The target is a TPR repeat-containing protein from Methanohalophilus.

Target sequence: MEGMAAEKWFQLGFHAEYPEDKIRCYSRVLEVEKDSLIWDNEAIALVWTNKGIAHSDLTEYQEAIRCFDHALELDGNNPDIWYNRGIVYS

Starting minibinder sequence: DIEKILEAIKELAEDADPKTLRKILRALYKAYNSLSRRLKRARRGGDGDDDEVEFAEFALNFIDDVIDVISEVLEKKAQ

In silico complex, binder last:
């Protein structure tokens, strides 16, 4: 049940037009999922990654890095996360 | 024929378990992110070929359509 709610929040964030709305939706996914344990680490890392991208789109680079670091804690061998983090420092 | 491909994907998704569908969705979201980054770079650099930009836009729309189909099937299975 909570996994379905997280899935819906993620889809809303994915389709949202503005990065601020994406961030709100992805933060909601993370809030719902902290108690449910339905989504695995790779899925949660994707949520953090997308939230970080949205922060980067707003030029909120410190927040973006924090999000990518959270994603790397969960999925540290994922080259896409390292690539996104690298773009912020360029 | 895009409509026939999407219908075939829907039928395959209806037979798959929810765990498999979530893995496929994660892969599609990652592919979308990667292609979206490439398109943004091409537009910002101004050196993207019109055919390459058009293809990337088509591919992003197709990935989005597949995500929507699989997400709808996954939602019904969770009911």
């Amino acid at each position: 049940m909570e996994g379905m709610a997280a899935e819906k929040w993620f889809q809303l964030g994915f389709h949202a037009e503005y990065p601020e709305d994406k961030i709100r939706c992805y933060s909601r996914v993370l809030e719902v999922e902290k108690d449910s344990l339905i989504w695995d680490n790779e899925a949660i890392a994707l949520v953090w990654t997308n939230k970080g991208i949205a922060h980067s789109d707003l030029t909120e680079y410190q927040e973006a890095i924090r999000c990518f670091d959270h994603a790397l804690e969960l999925d540290g061998n994922n080259p896409d996360i390292w690539y996104n983090r690298g773009i912020v420092y360029s | 024929d895009i409509e026939k491909i999407l219908e075939a994907i829907k039928e395959l998704a209806e037979d798959a378990d929810p765990k498999t569908l979530r893995k496929i969705l994660r892969a599609l979201y990652k592919a979308y992110n990667s292609l979206s980054r490439r398109l943004k770079r091409a537009r910002r650099g101004g050196d993207g070929d019109d055919d390459e930009v058009e293809f990337a836009e088509f591919a992003l729309n197709f990935i989005d359509d597949v995500i929507d189909v699989i997400s709808e099937v996954l939602e019904k299975k969770a009911q």

All structures and effects described here come from computation, and none has been measured experimentally.

## Variant 1: R37H and I67H

Together, R37H and I67H are predicted to destabilize the complex severely. In the starting design, binder Arg37 on helix 2 forms a salt bridge with target Asp80, hydrogen-bonds to Asn84 and rests against Tyr83, while Ile67 on helix 3 touches target Phe14. Histidine is shorter than arginine and more polar than isoleucine, so either site could suffer, but the variant has no reliable bound structure to examine.

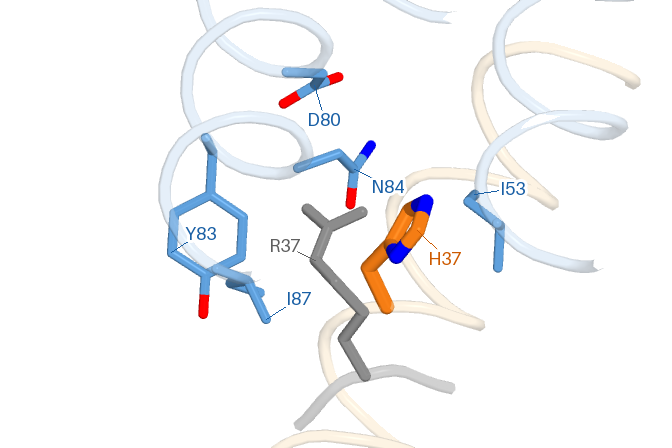
R37H near target Asp80, Tyr83 and Asn84, with the old side chain in gray, the new one in orange and target residues in blue. These views use one predicted model apiece and draw its polar contacts as dashes; a bond that most other predictions lack is treated as absent in the text.

## Variant 2: N33A and A78E

Combining N33A with A78E is expected to hurt binding badly. Alanine cannot make the hydrogen bond from binder Asn33 to target Asn50, and glutamate brings a charge to where binder Ala78 meets target Met4. The binding mode becomes uncertain, and the two effects cannot be separated.

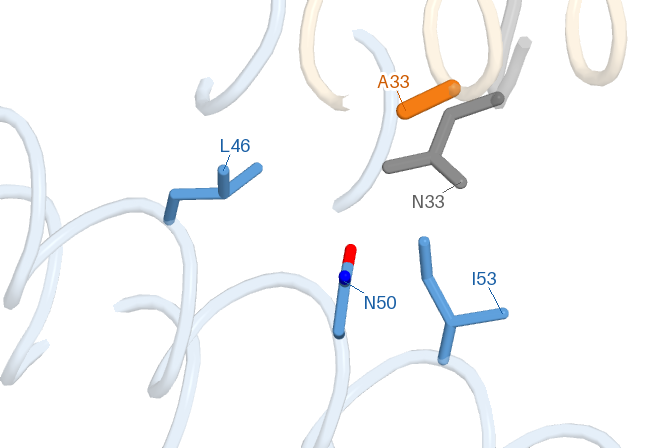
N33A beside target Leu46, Asn50 and Ile53.

## Variant 3: L25I and N33Y

A large loss of binding is predicted for L25I with N33Y. Binder Leu25 only grazes target Glu7, whereas Asn33 has a defined partner in target Asn50. A bulky tyrosine may not fit there, although no dependable structure emerges to support this.

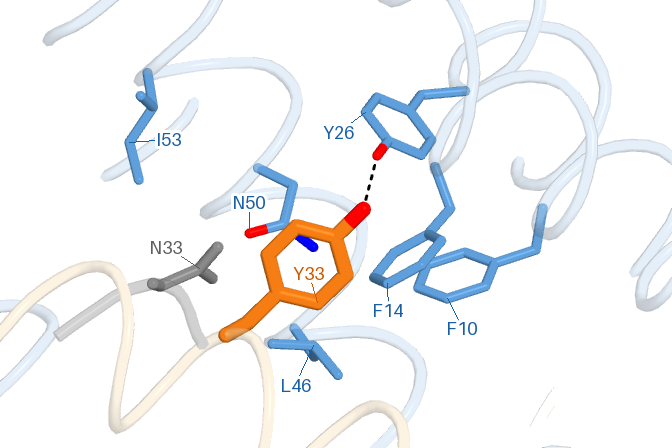
N33Y among target Phe10, Phe14, Leu46, Asn50 and Ile53.

## Variant 4: L25K and D64L

L25K and D64L leave predicted binding essentially unchanged. Binder Lys25 gains a salt bridge with target Glu7, and Leu64 trades the aspartate's hydrogen bond to target His15 for nonpolar contact with Phe14. Binder Glu75 also stops leaning on target Lys8. Gains and losses may cancel, and the starting design remains the running best.

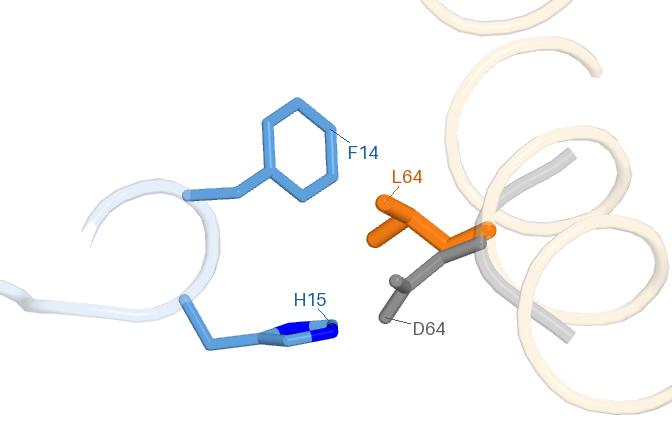
D64L next to target Phe14 and His15.

## Variant 5: R41E and E75N

The pair R41E and E75N is expected neither to help nor to hurt. Binder Arg41 gives up its hydrogen bond to target Tyr83, leaving a glutamate that just brushes Ile87. Replacing binder Glu75 removes contact with target Met4 and a salt bridge with Lys8, and the asparagine scarcely reaches Gln11. These original interactions appear dispensable, but the substitutions are not kept.

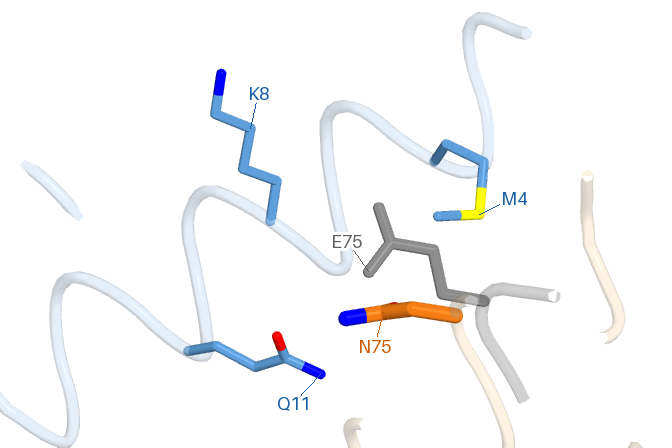
E75N near target Met4, Lys8 and Gln11.

## Variant 6: Y32K and D64S

With Y32K and D64S, the complex is predicted to be far less stable. The binder loses both the Tyr32 ring that lies against target Phe14 and the Asp64 carboxylate that bonds to target His15. No trustworthy structure results. Since variant 4 tolerates losing that hydrogen bond, suspicion falls more on the lysine.

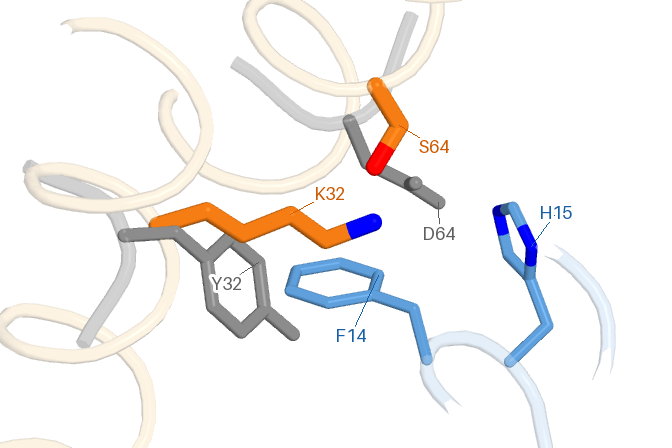
Y32K and D64S beside target Phe14 and His15.

## Variant 7: Y29V and Y32F

Y29V plus Y32F is predicted to diminish binding sharply. Binder Tyr29 spans a hydrophobic patch formed by target Phe10, Phe14 and Leu46, with Tyr32 also covering Phe14. Phenylalanine keeps a ring, whereas valine is probably too short to fill the patch. Y29V is therefore the likelier cause, though it is not isolated and the binder's placement is unreliable.

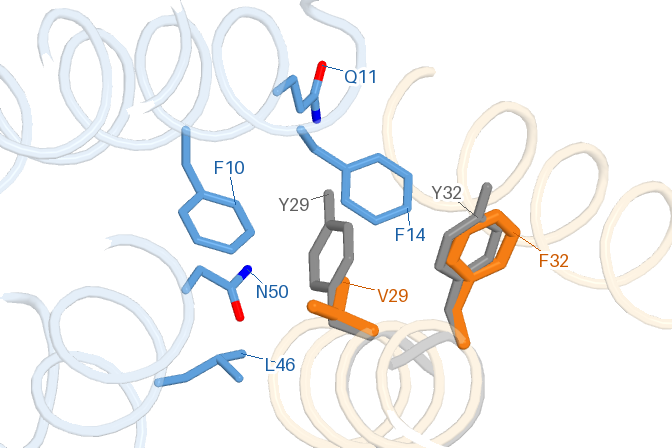
Y29V and Y32F near target Phe10, Phe14 and Leu46, with the variant laid onto the earlier design's pose.

## Variant 8: D68L and A78E

Predicted stability holds steady with D68L and A78E. Binder Leu68 rests against target His15 in place of the aspartate's hydrogen bond, Glu78 still touches target Met4, and Glu75 loses its packing against target Lys8. Neither substitution is carried forward, but the tolerance of A78E points to N33A as the probable problem in variant 2.

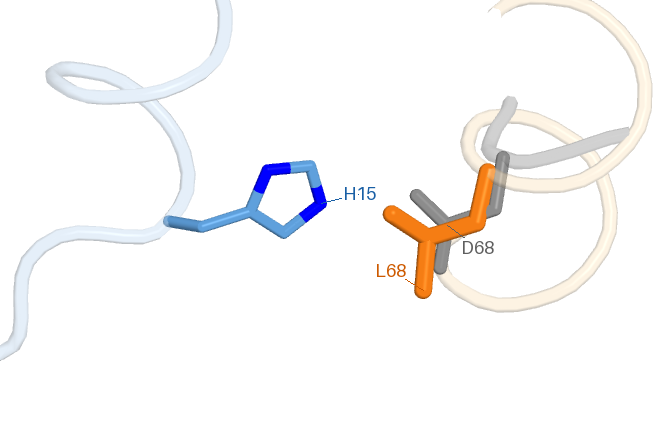
D68L against target His15.

## Variant 9: E75K

On its own, E75K is expected to hurt binding. Binder Glu75 touches target Met4 and pairs with Lys8, while the lysine finds no lasting partner. Asparagine is tolerated here in variant 5, so repulsion from target Lys8 is a better explanation than the lost salt bridge alone.

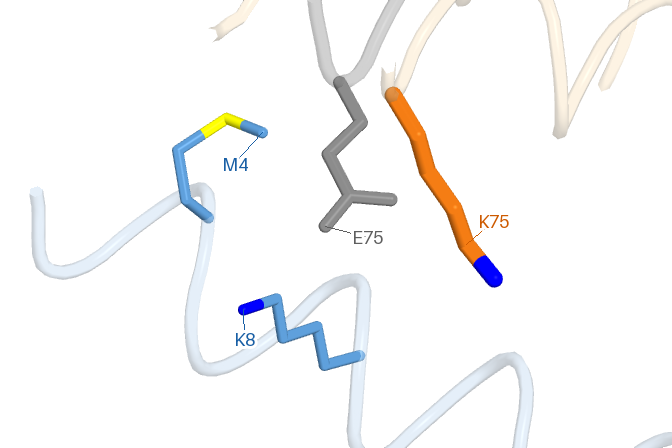
E75K near target Met4 and Lys8.

## Variant 10: N33L

The single substitution N33L is predicted to destabilize the complex. Binder Leu33 touches target Ile53 but cannot hydrogen-bond to Asn50, and binder Arg37 shifts its packing from target Tyr83 to Ile53. Leucine is close to asparagine in size, which suggests that the polar amide matters, in keeping with the alanine and tyrosine variants.

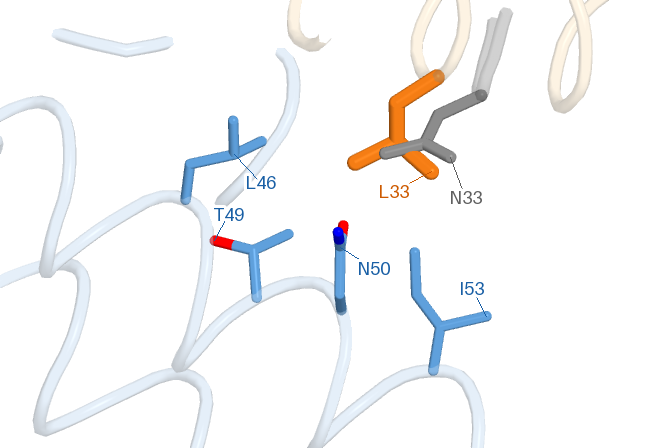
N33L among target Leu46, Thr49, Asn50 and Ile53.

## Variant 11: R26E

R26E makes no appreciable difference to predicted binding. Binder Arg26 forms a salt bridge with target Asp40. The glutamate keeps its contact with target Ala43 but sits close to the like charges of Asp40 and Glu42. Binder Lys23 takes over the bridge to Asp40, which may offset the cost. The starting design is still the running best.

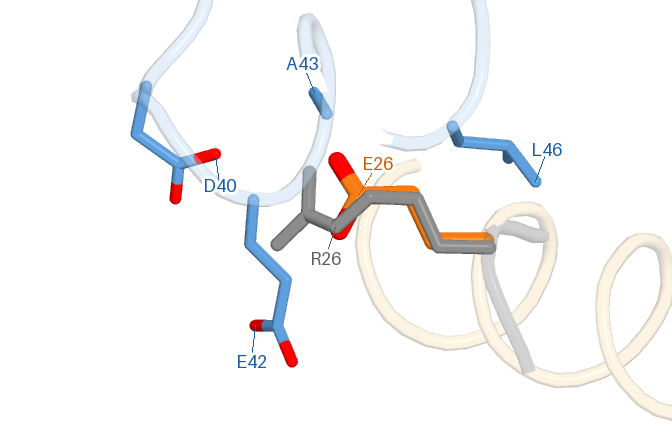
R26E near target Asp40, Glu42 and Ala43.

## Variant 12: R22F and R44K

R22F with R44K is predicted to boost binding. Neither binder arginine, both on helix 2, has a steady partner on the target, and Lys44 has none either. Phe22, however, settles against target Met4, Glu7 and Ile38, plausibly covering nonpolar surface that the arginine leaves unused. The ring is the likely source of the gain, although it is not tested alone. Both substitutions enter the running best.

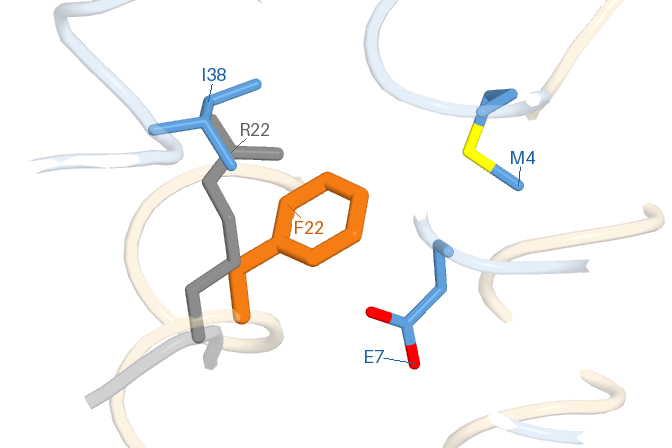
R22F against target Met4, Glu7 and Ile38.

## Variant 13: Y32L and N33L

Adding Y32L and N33L is expected to hurt considerably. The binder shifts on the target, so that Leu32 meets target Phe10 as well as Phe14, and Leu33 meets Phe10, Ala43, Leu46 and Val47. The hydrogen bond to target Asn50 disappears, binder Phe22 leaves target Met4 and Glu7, and binder Arg26 moves from target Ala43 to Leu37 and Ile38. The new hydrophobic contacts apparently cannot replace the original fit.

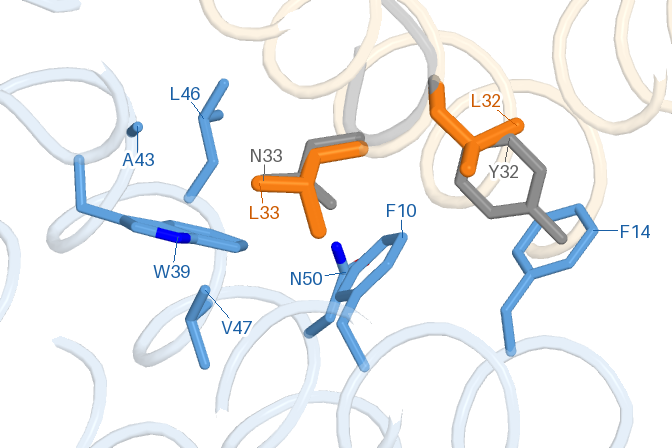
N33L and Y32L near target Phe10, Phe14, Leu46 and Asn50, with the old binder laid onto the new pose.

## Variant 14: S71F

S71F is predicted to stabilize the complex greatly. Binder Ser71, on helix 3, offers a hydrogen bond to target Gln11. The phenylalanine instead spreads across target Met4, Glu7, Lys8 and Gln11, whose side chains all carry methylene groups that a ring can cover.

Target Gln11 finds new hydrogen-bond partners in binder Tyr29 and Asp68, and binder Asp64 comes against target Phe14. These gains seem to outweigh by far the loss of the salt bridge between binder Glu75 and target Lys8. S71F joins the running best.

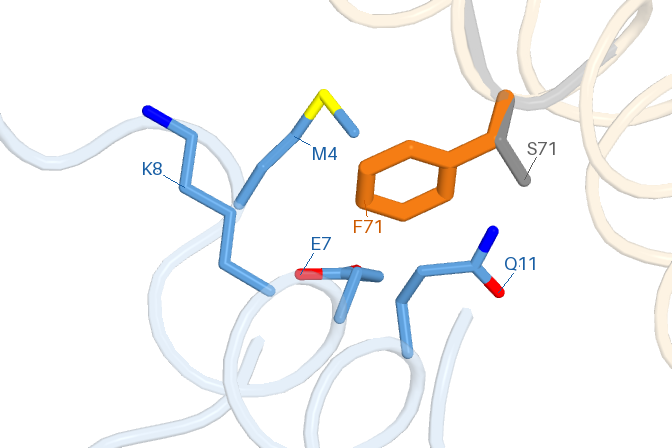
S71F against target Met4, Glu7, Lys8 and Gln11.

## Variant 15: Y32R and K40I

Binding is predicted to fall steeply with Y32R and K40I. Binder Arg32 still touches target Phe14, but Ile40 loses the lysine's salt bridge with target Asp57 and contacts nothing steadily. Binder Arg37 also parts from target Asp80 and Ile87, and binder Asp68 from target Gln11. A new hydrogen bond from binder Tyr29 to target Glu7 and packing of binder Arg41 against target Tyr83 do not appear to compensate. Either substitution could be responsible.

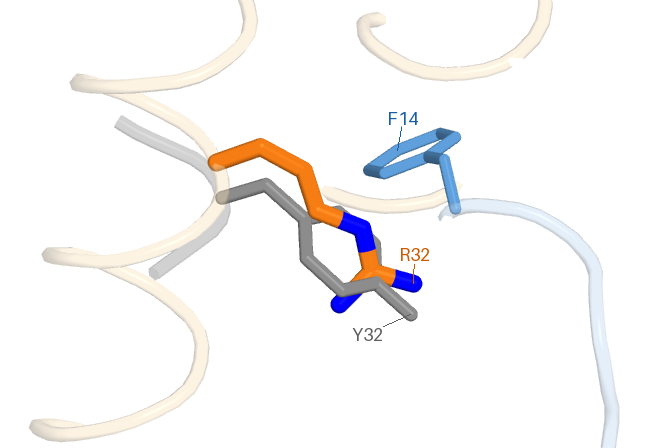
Y32R beside target Phe14.

## Variant 16: F22M

F22M is predicted to diminish binding. In the running best, binder Phe22 lies against target Glu7 and Ile38, whereas methionine reaches only Ile38. Binder Asp64 also loses touch with target Phe14. A broad, rigid ring seems to suit this site better than a flexible chain.

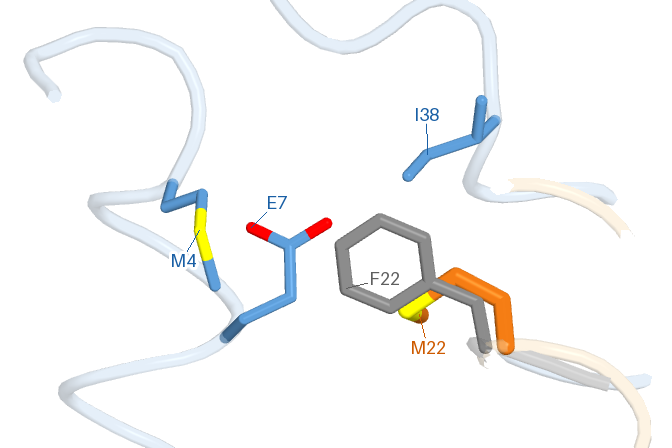
F22M near target Met4, Glu7 and Ile38.

## Variant 17: K40V and F71Y

The predicted effect of K40V with F71Y is a major destabilization. Binder Val40 cannot pair with target Asp57. Tyr71 hydrogen-bonds to target Glu7 and still touches Gln11, but leaves Met4 and Lys8. Although binder Arg26 gains a salt bridge with target Glu7, the hydrogen bonds from binder Tyr29 and Asp68 to target Gln11 vanish, as does the contact of binder Asp64 with target Phe14. The hydroxyl may pull the ring out of place, but the loss of Lys40, shared with variant 15, could matter as much.

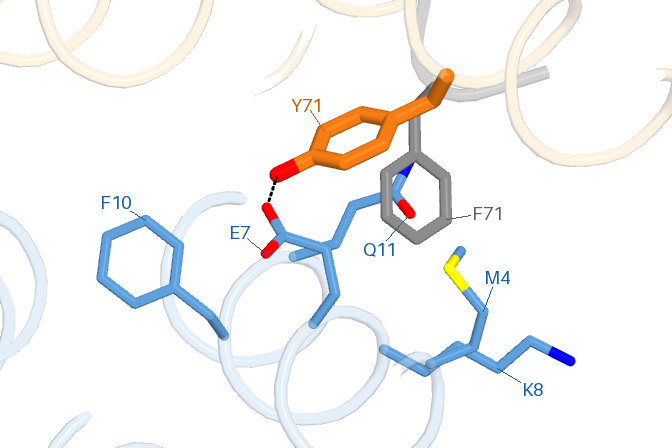
F71Y near target Met4, Glu7, Lys8 and Gln11.

## Variant 18: S34R and D64S

S34R and D64S together are expected to help binding. Binder Ser34 has no steady contact, while the longer, positive Arg34 reaches target Asp80, lying against it and forming a salt bridge. Binder Ser64 keeps the aspartate's contact with target Phe14 without placing a charge beside the ring. Either change may contribute, and both are kept. The result also supports Y32K as the main liability in variant 6.

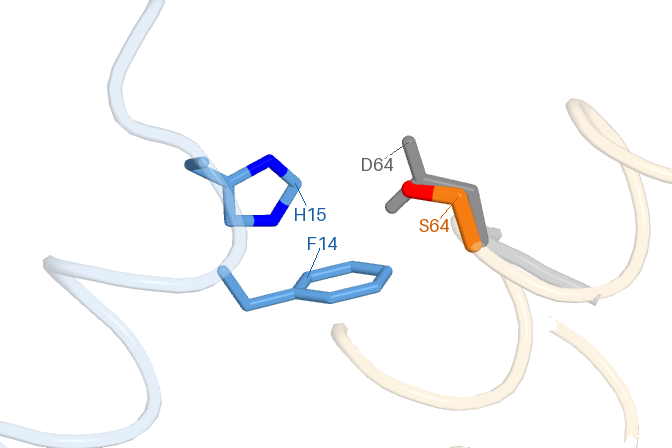
D64S next to target Phe14 and His15.

## The final design

Variant 18 is the best overall. It carries R22F, S34R, R44K, D64S and S71F, has a confidently modelled interface, and is predicted to bind far more strongly than the starting design.

Final minibinder sequence: DIEKILEAIKELAEDADPKTLFKILRALYKAYNRLSRRLKRARKGGDGDDDEVEFAEFALNFISDVIDVIFEVLEKKAQ

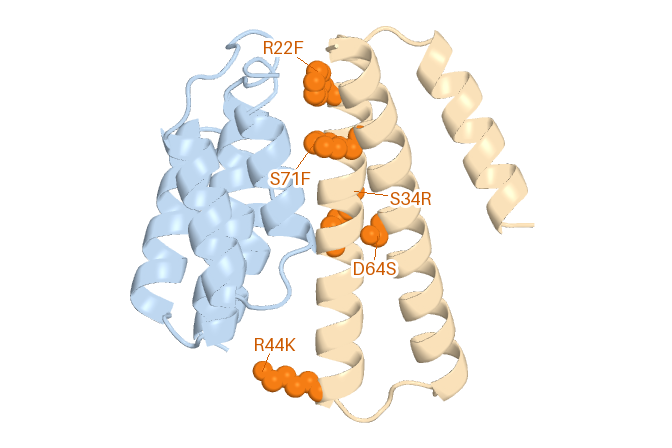
The final complex, with the target in pale blue, the binder in pale orange and the side chains that differ from the start as orange spheres.

## What this target wants

The predictions favor aromatic cover in two regions. Binder Phe71 and Phe22 occupy the surface around target Met4, Glu7, Lys8, Gln11 and Ile38. Binder Tyr29 covers target Phe10, Phe14 and Leu46, joined at Phe14 by Tyr32 and Ile67, although these three binder positions are only altered in paired substitutions.

Around this packing, the favored design places binder Asn33 opposite target Asn50, and Asp68 beside target Gln11 and His15. Positive side chains on helix 2 meet the target's acids: Arg26 with Asp40, Lys30 with Glu42, Arg34 with Asp80 and Lys40 with Asp57. Binder Arg37 bonds to target Asn84. Not every polar contact appears essential, since binder positions 26, 41, 64, 68 and 78 each tolerate change in at least one variant.

The predictions argue against replacing the amide at binder position 33, exchanging Phe22 for methionine, or putting a positive charge at 75 near target Lys8. With less certainty, they also disfavor shrinking Tyr29, removing the ring at 32, placing histidines at 37 and 67, adding a hydroxyl to Phe71, and making position 40 hydrophobic.